User: The target is a YdhG-like domain-containing protein from Paraglaciecola.

Target sequence: MTIIIPDKYPEIARAQFNAIRNEIWHIATAHELGKVEESLKWGEPSFSVQGGSPIRIDWKDKTPEIFNVYFHCQTRLIDTFKEVYPNSFTYQGNRALSIPLTKSIYDTPLNQCLLIAMTYHKVKHLPLLGAQPA

Starting minibinder: NNEEDLVEEVRDLLIDFEEEESGNPEDALRAMRKIARRYGMGSTKDMKRVLRKIAELKEDNPEAQKYLKKLLKVLESQ

This is the structural model for those sequences.
């Protein structure tokens, strides 16, 4: 738990980063998923737990109004979220979902998406990865 | 736009492959070629151009540079 928030982030993006990071740690504790490993992958913050699929989160200055959450492109995660939560996020191909910086993550099903990613190898055989419609 | 979209999709793919540590360069290039073919840019020449564009965008990132150089080396041997 040692990622320094990238210097390029405006204050509102820093707040969103911290909210998402805190939720990842909360999920890991609440579901007993073990230690959250924090790292930078090509400069992008990445979070992983054993048995899960990595989650990267980042703010990009070319799309300053949104915060991006990236999931491993070889998983069924984004495709599943598009099906279960078609109106909850803007999606970018099979790699990302986006949340407006002004929207609270707690007004979205992001916590469910994070949980599914963090338990991916336990749920990858389930219909819709075990996701419950919002 | 078309090439810009490909560059972004490949960049994200390569981050994922490098993160796995068990992935070898040939698997990454095979996956990259699959994506590039959907854009009509699956030739080795096109793939080299895309990798060089990503390297340019990540010129200040040693981790990315090391991985991209490895991929270019393997691609050039084909």
């Amino acid at each position: 738990m040692t990622i320094i928030i990238p210097d390029k982030y405006p204050e509102i993006a820093r707040a969103q980063f911290n909210a998402i990071r805190n939720e990842i740690w909360h999920i890991a504790t609440a579901h007993e998923l073990g230690k959250v490993e924090e790292s930078l992958k090509w400069g992008e913050p990445s979070f992983s737990v054993q048995g899960g699929s990595p989650i990267r989160i980042d703010w990009k200055d070319k799309t300053p109004e949104i915060f991006n959450v990236y999931f491993h492109c070889q998983t069924r995660l984004i495709d599943t979220f598009k099906e279960v939560y078609p109106n909850s996020f803007t999606y970018q191909g099979n790699r990302a979902l986006s949340i407006p910086l002004t929207k609270s993550i707690y007004d979205t099903p992001l916590n469910q998406c994070l949980l599914i990613a963090m338990t991916y190898h336990k749920v990858k055989h389930l219909p819709l990865l075990g996701a419950q419609p919002a | 736009n078309n090439e810009e979209d490909l560059v972004e999709e490949v960049r994200d793919l390569l981050i994922d492959f490098e993160e796995e540590e068990s992935g070898n360069p040939e698997d990454a290039l095979r996956a990259m070629r699959k994506i590039a073919r959907r854009y009509g840019m699956g030739s080795t020449k096109d793939m080299k151009r895309v990798l060089r564009k990503i390297a340019e965008l990540k010129e200040d990132n040693p981790e990315a540079q090391k991985y991209l150089k490895k991929l270019l080396k393997v691609l050039e041997s084909q």

All structures and changes in binding discussed here are computed predictions, not measurements.

How does the binder substitution L13T fare?

Reply: It ranks about the same as the starting design, which remains the running best. L13, in the binder's first helix, rests against target C73, and the smaller, more polar threonine keeps that contact.

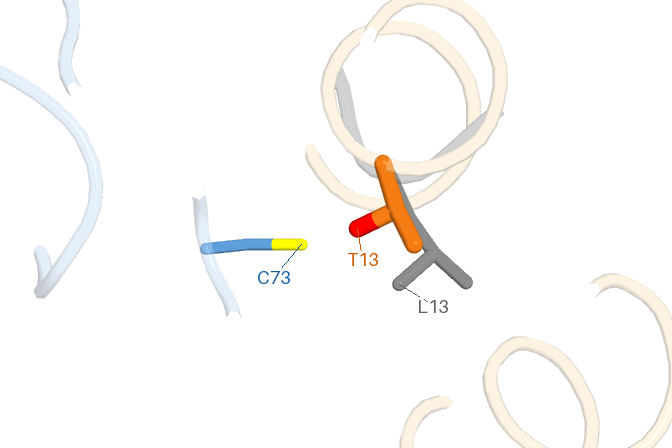
L13T beside target C73, with the old side chain in gray, the new one in orange and the target residue in blue. Throughout, dashed lines are the polar contacts of just the one model drawn; some don't hold up in repeat predictions, and the text doesn't count them.

User: What about I15W, in the same helix?

Reply: That variant ranks far worse. Binder I15 sits against target W42 and R56, and with tryptophan there the binder cannot be placed on the target with any confidence. The large ring probably does not fit, though there is no reliable structure to confirm it.

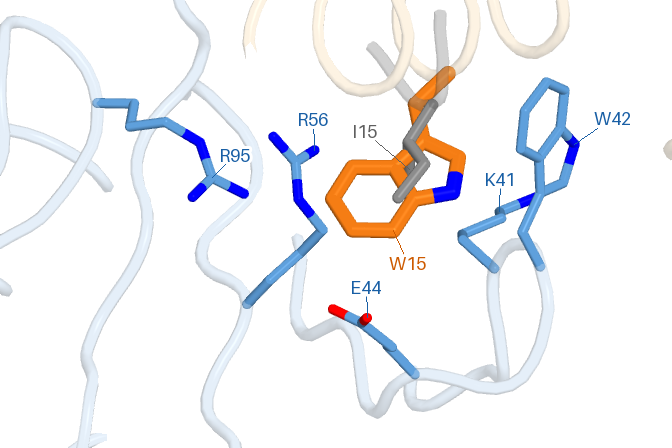
I15W with target K41, W42, E44, R56 and R95.

User: And L14W, next door?

Reply: It also ranks far worse. Binder L14 makes a nonpolar contact with target W42, and the substitution again leaves the binding arrangement uncertain. Excess bulk is a plausible cause.

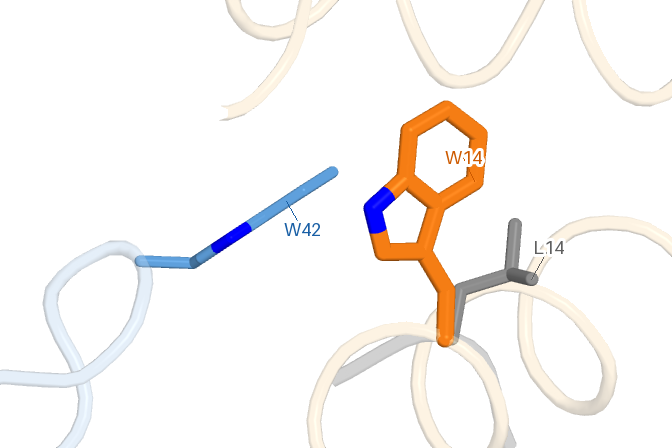
L14W with target W42.

User: What happens with E18T and E63F together?

Reply: The pair ranks worse. In the binder's first helix, T18 lies against target W42 and hydrogen-bonds to it, as E18 does. In the fourth helix, E63 touches W42, but F63 finds no stable partner, and binder Y67 loses its W42 contact too. Those losses may explain the drop, but neither substitution is tested alone.

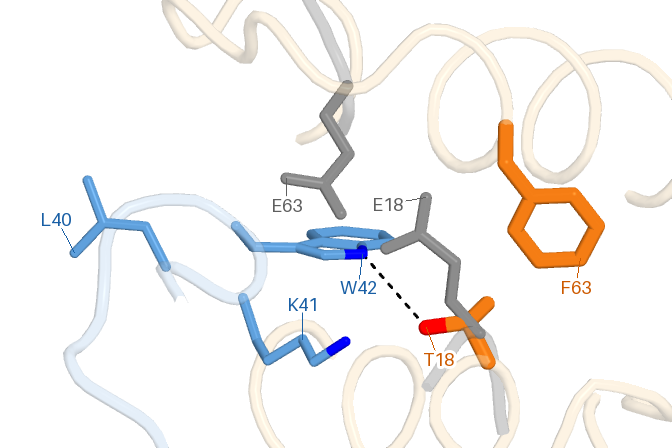
E18T and E63F with target L40, K41 and W42.

User: How does F17S compare?

Reply: It ranks about level with the running best. Serine gives up the first-helix contact between F17 and target Q74, while binder E20 settles against target H72. Either the aromatic ring contributes little or the new contact makes up for it.

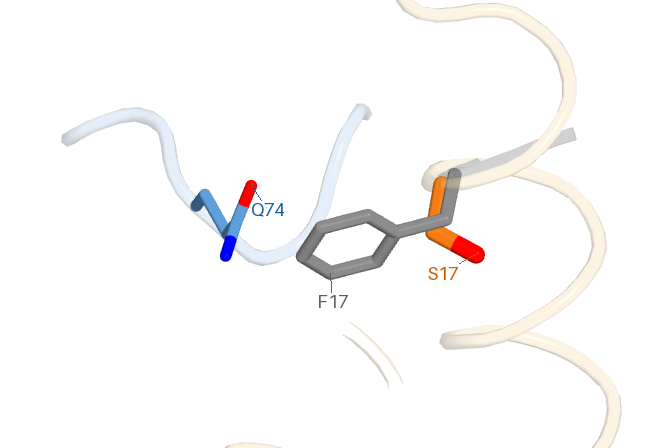
F17S with target Q74.

User: What does R11K do?

Reply: This variant ranks far better and becomes the running best. Like arginine, lysine at this first-helix position leans on target W42 and lies near the positive target K60. It also forms a salt bridge with target E44, as binder K58 now does. The gain comes despite K11 approaching the like charge of target R56, and despite lost salt bridges from binder E8 to target K62 and binder D16 to target R56. Lysine's compact charged tip seems better placed to pair with E44.

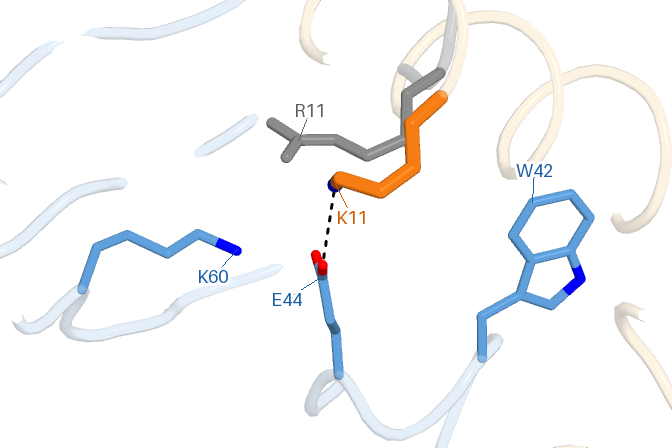
R11K with target W42, E44 and K60.

User: With K11 carried forward, what about E18R plus K58R?

Reply: Together they rank far worse. Binder R18 only grazes target W42, losing the hydrogen bond that E18 makes. K58, in the binder's third helix, lies along W42, hydrogen-bonds to its backbone and pairs with target E44. R58 does none of this and sits near the like charge of target K60. Binder N61 also leaves W42, although binder E20 gains contact with target H72. A looser hold on W42 is the likely cause, and either substitution could be responsible.

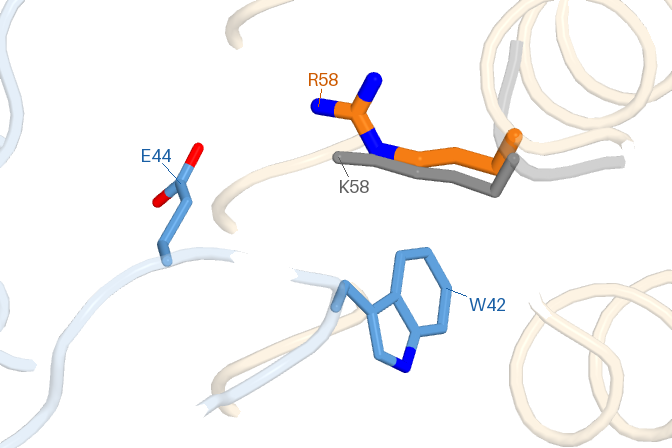
K58R with target W42 and E44.

User: How does E8G turn out?

Reply: It ranks far worse, and the contacts do not explain why. Binder E8 and G8 both merely brush target R95, and binder D16 even regains its salt bridge with target R56. Glycine may destabilize the first helix, or the lost negative charge may matter near this positive part of the target.

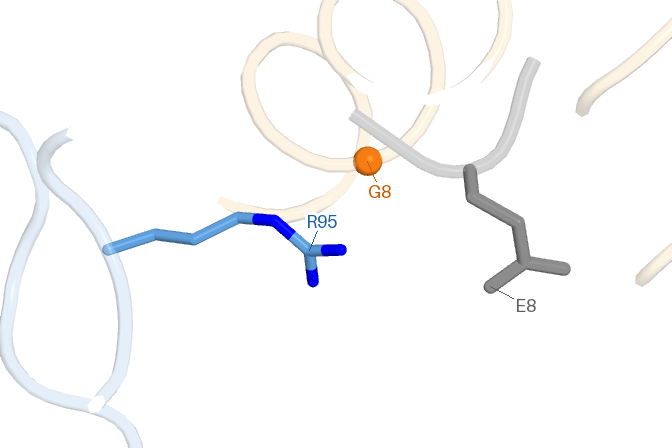
E8G with target R95.

User: What about L13Y?

Reply: The variant ranks worse. Tyrosine meets target C73 just as leucine does, so no lost contact accounts for it. Since threonine is tolerated here in the starting design, the site may suit a modest side chain better than a large ring.

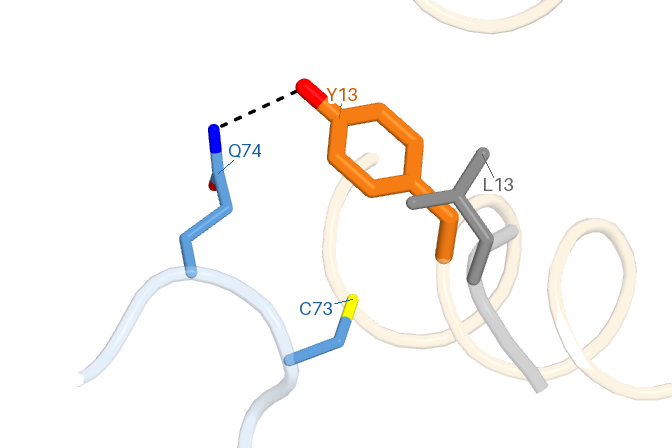
L13Y with target C73 and Q74.

User: And E3Y combined with E18D?

Reply: The ranking is essentially unchanged, so neither is kept. Position 3, early in the binder's first helix, has no lasting target contact with either residue. D18 preserves the contact and hydrogen bond with target W42. Elsewhere, binder K58 loses its packing against W42 and its salt bridge with target E44, while binder E63 meets W42 and bonds to its backbone, and binder D16 pairs with target R56. These gains and losses may cancel.

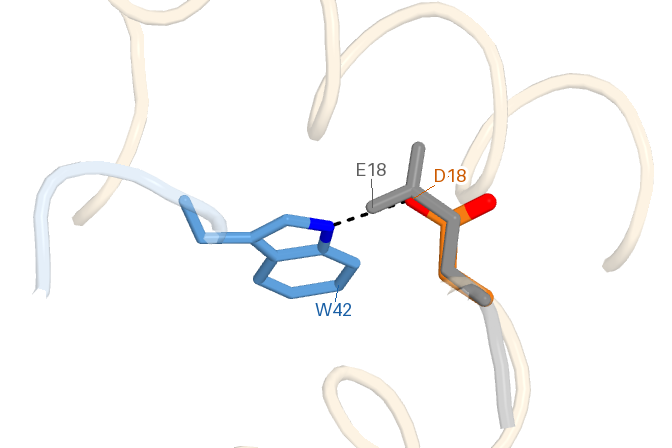
E18D with target W42.

User: What comes of L13K with A64E?

Reply: This pair ranks far worse. K13 loses the contact with target C73, while E64, in the fourth helix, puts a charge against target W42 in place of a small nonpolar group. The binder shifts, its F17 and E19 leaving target Q74 and K41. Its D5 and E8 form salt bridges with target K62 and K60, though E8 also nears the negative target E44. Either new charge could be upsetting a nonpolar contact.

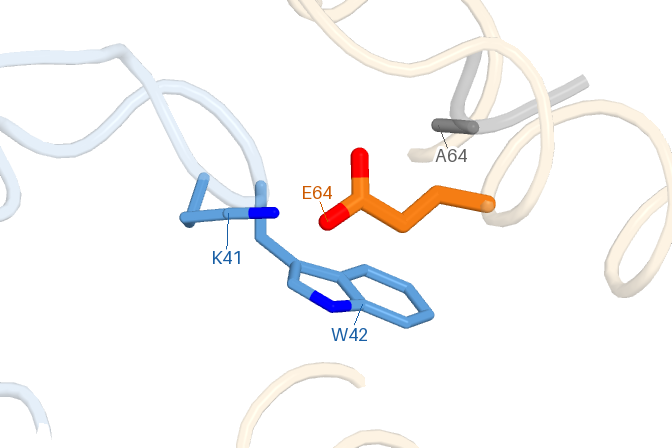
A64E with target K41 and W42.

User: How about E9R?

Reply: It ranks far worse than the running best. Binder E9, in the first helix, lightly touches target R95, and R9 makes only glancing contact with target N94 and R95. The contacts say little, but turning a negative charge positive beside R95 could replace attraction with repulsion.

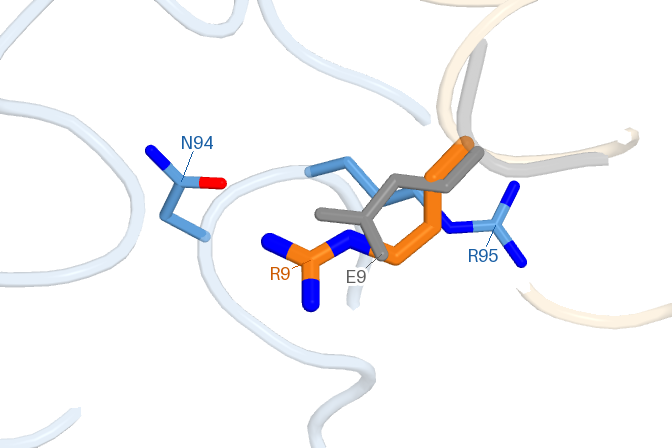
E9R with target N94 and R95.

User: What is the effect of K58E?

Reply: The result ranks far worse. Glutamate still lies against target W42, but loses the hydrogen bond to its backbone and the salt bridge with target E44. Binder K11 also parts from E44, and binder N61 from W42. A restored salt bridge between binder D16 and target R56 does not make up for this. Taken with the variant containing K58R, this suggests that both lysine's charge and its shape suit the site.

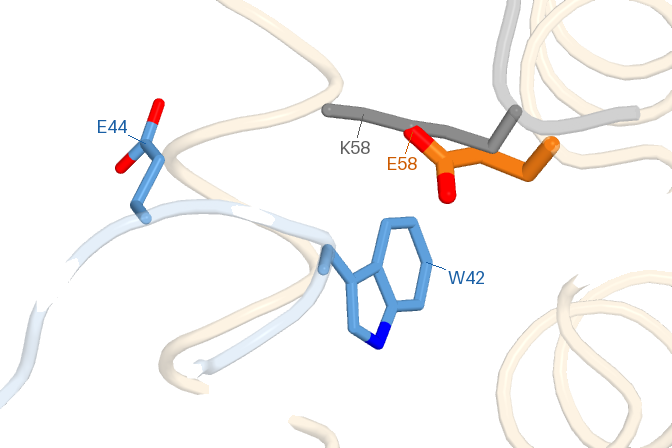
K58E with target W42 and E44.

User: What about L13I together with N61S?

Reply: This variant ranks better and becomes the running best. I13 keeps the contact with target C73, and S61, in a binder loop, keeps the one with target W42. Nearby, binder E63 now rests against W42 and hydrogen-bonds to its backbone. The smaller serine may let the fourth helix approach, but the two substitutions arrive together, so neither can take the credit.

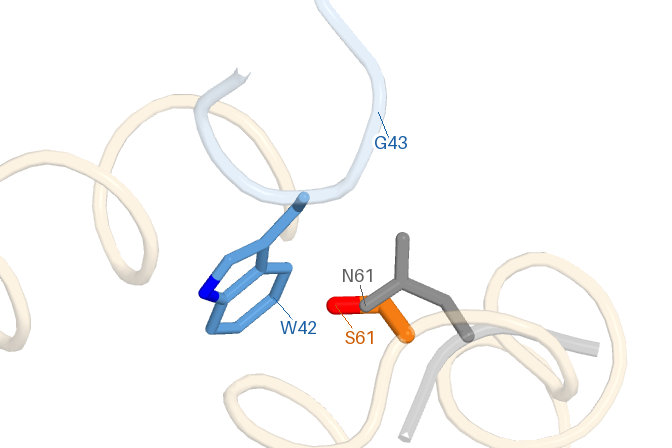
N61S with target W42 and G43.

User: Keeping both, how does E20D fare?

Reply: It makes no real difference to the ranking, and E20 stays. Both acidic side chains hydrogen-bond to target H72 from the first helix, so the shorter reach appears sufficient.

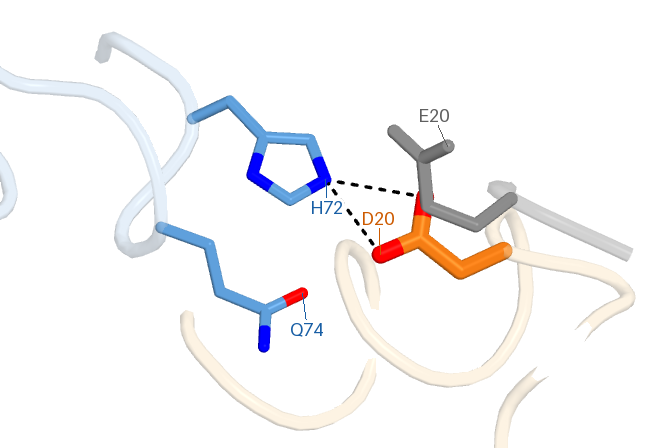
E20D with target H72 and Q74.

User: And E18D by itself?

Reply: Here it ranks far worse. Binder D18 still touches target W42 and hydrogen-bonds to it, so the contacts offer no explanation. The same substitution is neutral alongside E3Y, before L13I and N61S are present, which suggests that tolerance for the shorter side chain depends on the rest of the binder.

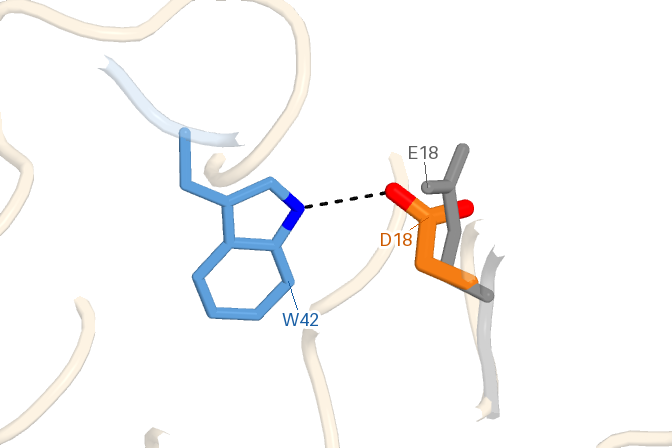
E18D with target W42.

User: Which design is best overall?

Reply: The one carrying R11K, L13I and N61S. It ranks far better than the start, and its interface is predicted with confidence.

Final sequence: NNEEDLVEEVKDILIDFEEEESGNPEDALRAMRKIARRYGMGSTKDMKRVLRKIAELKEDSPEAQKYLKKLLKVLESQ

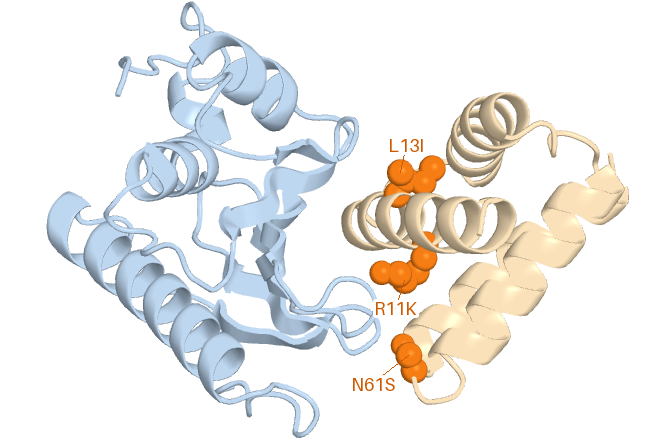
The whole final complex, with the target in pale blue, the binder in pale orange and the side chains that differ from the start as orange spheres.

User: What does this target want from a binder?

Reply: The predictions favor a close-fitting cradle around target W42. Binder L14, I15, A64, Y67 and L68 supply nonpolar surface, S61 adds a small loop side chain, E18 hydrogen-bonds to W42, and K58 and E63 bond to its backbone. Lysines at binder positions 11 and 58 are favored, each lying against W42 while pairing with target E44. Glutamate is the safest choice at 18.

Along the first helix, the predictions favor acidic residues facing the target's positive ones. In the final design, binder E4 pairs with target K62, E8 with target K60, and D12 with target R56 and R95, while E9 lies against R95. Farther along, binder D16 hydrogen-bonds with target H72 and C73. Binder position 13 suits a modest uncharged side chain such as isoleucine, leucine or threonine, while 17 tolerates serine and 20 tolerates aspartate.

The predictions argue against tryptophan at binder position 14 or 15, tyrosine at 13, glycine at 8 and charge reversal at 9 or 58. Arginine at 18 or 58, threonine at 18, phenylalanine at 63 and new charges at 13 or 64 are also suspect, though that evidence comes only from paired substitutions.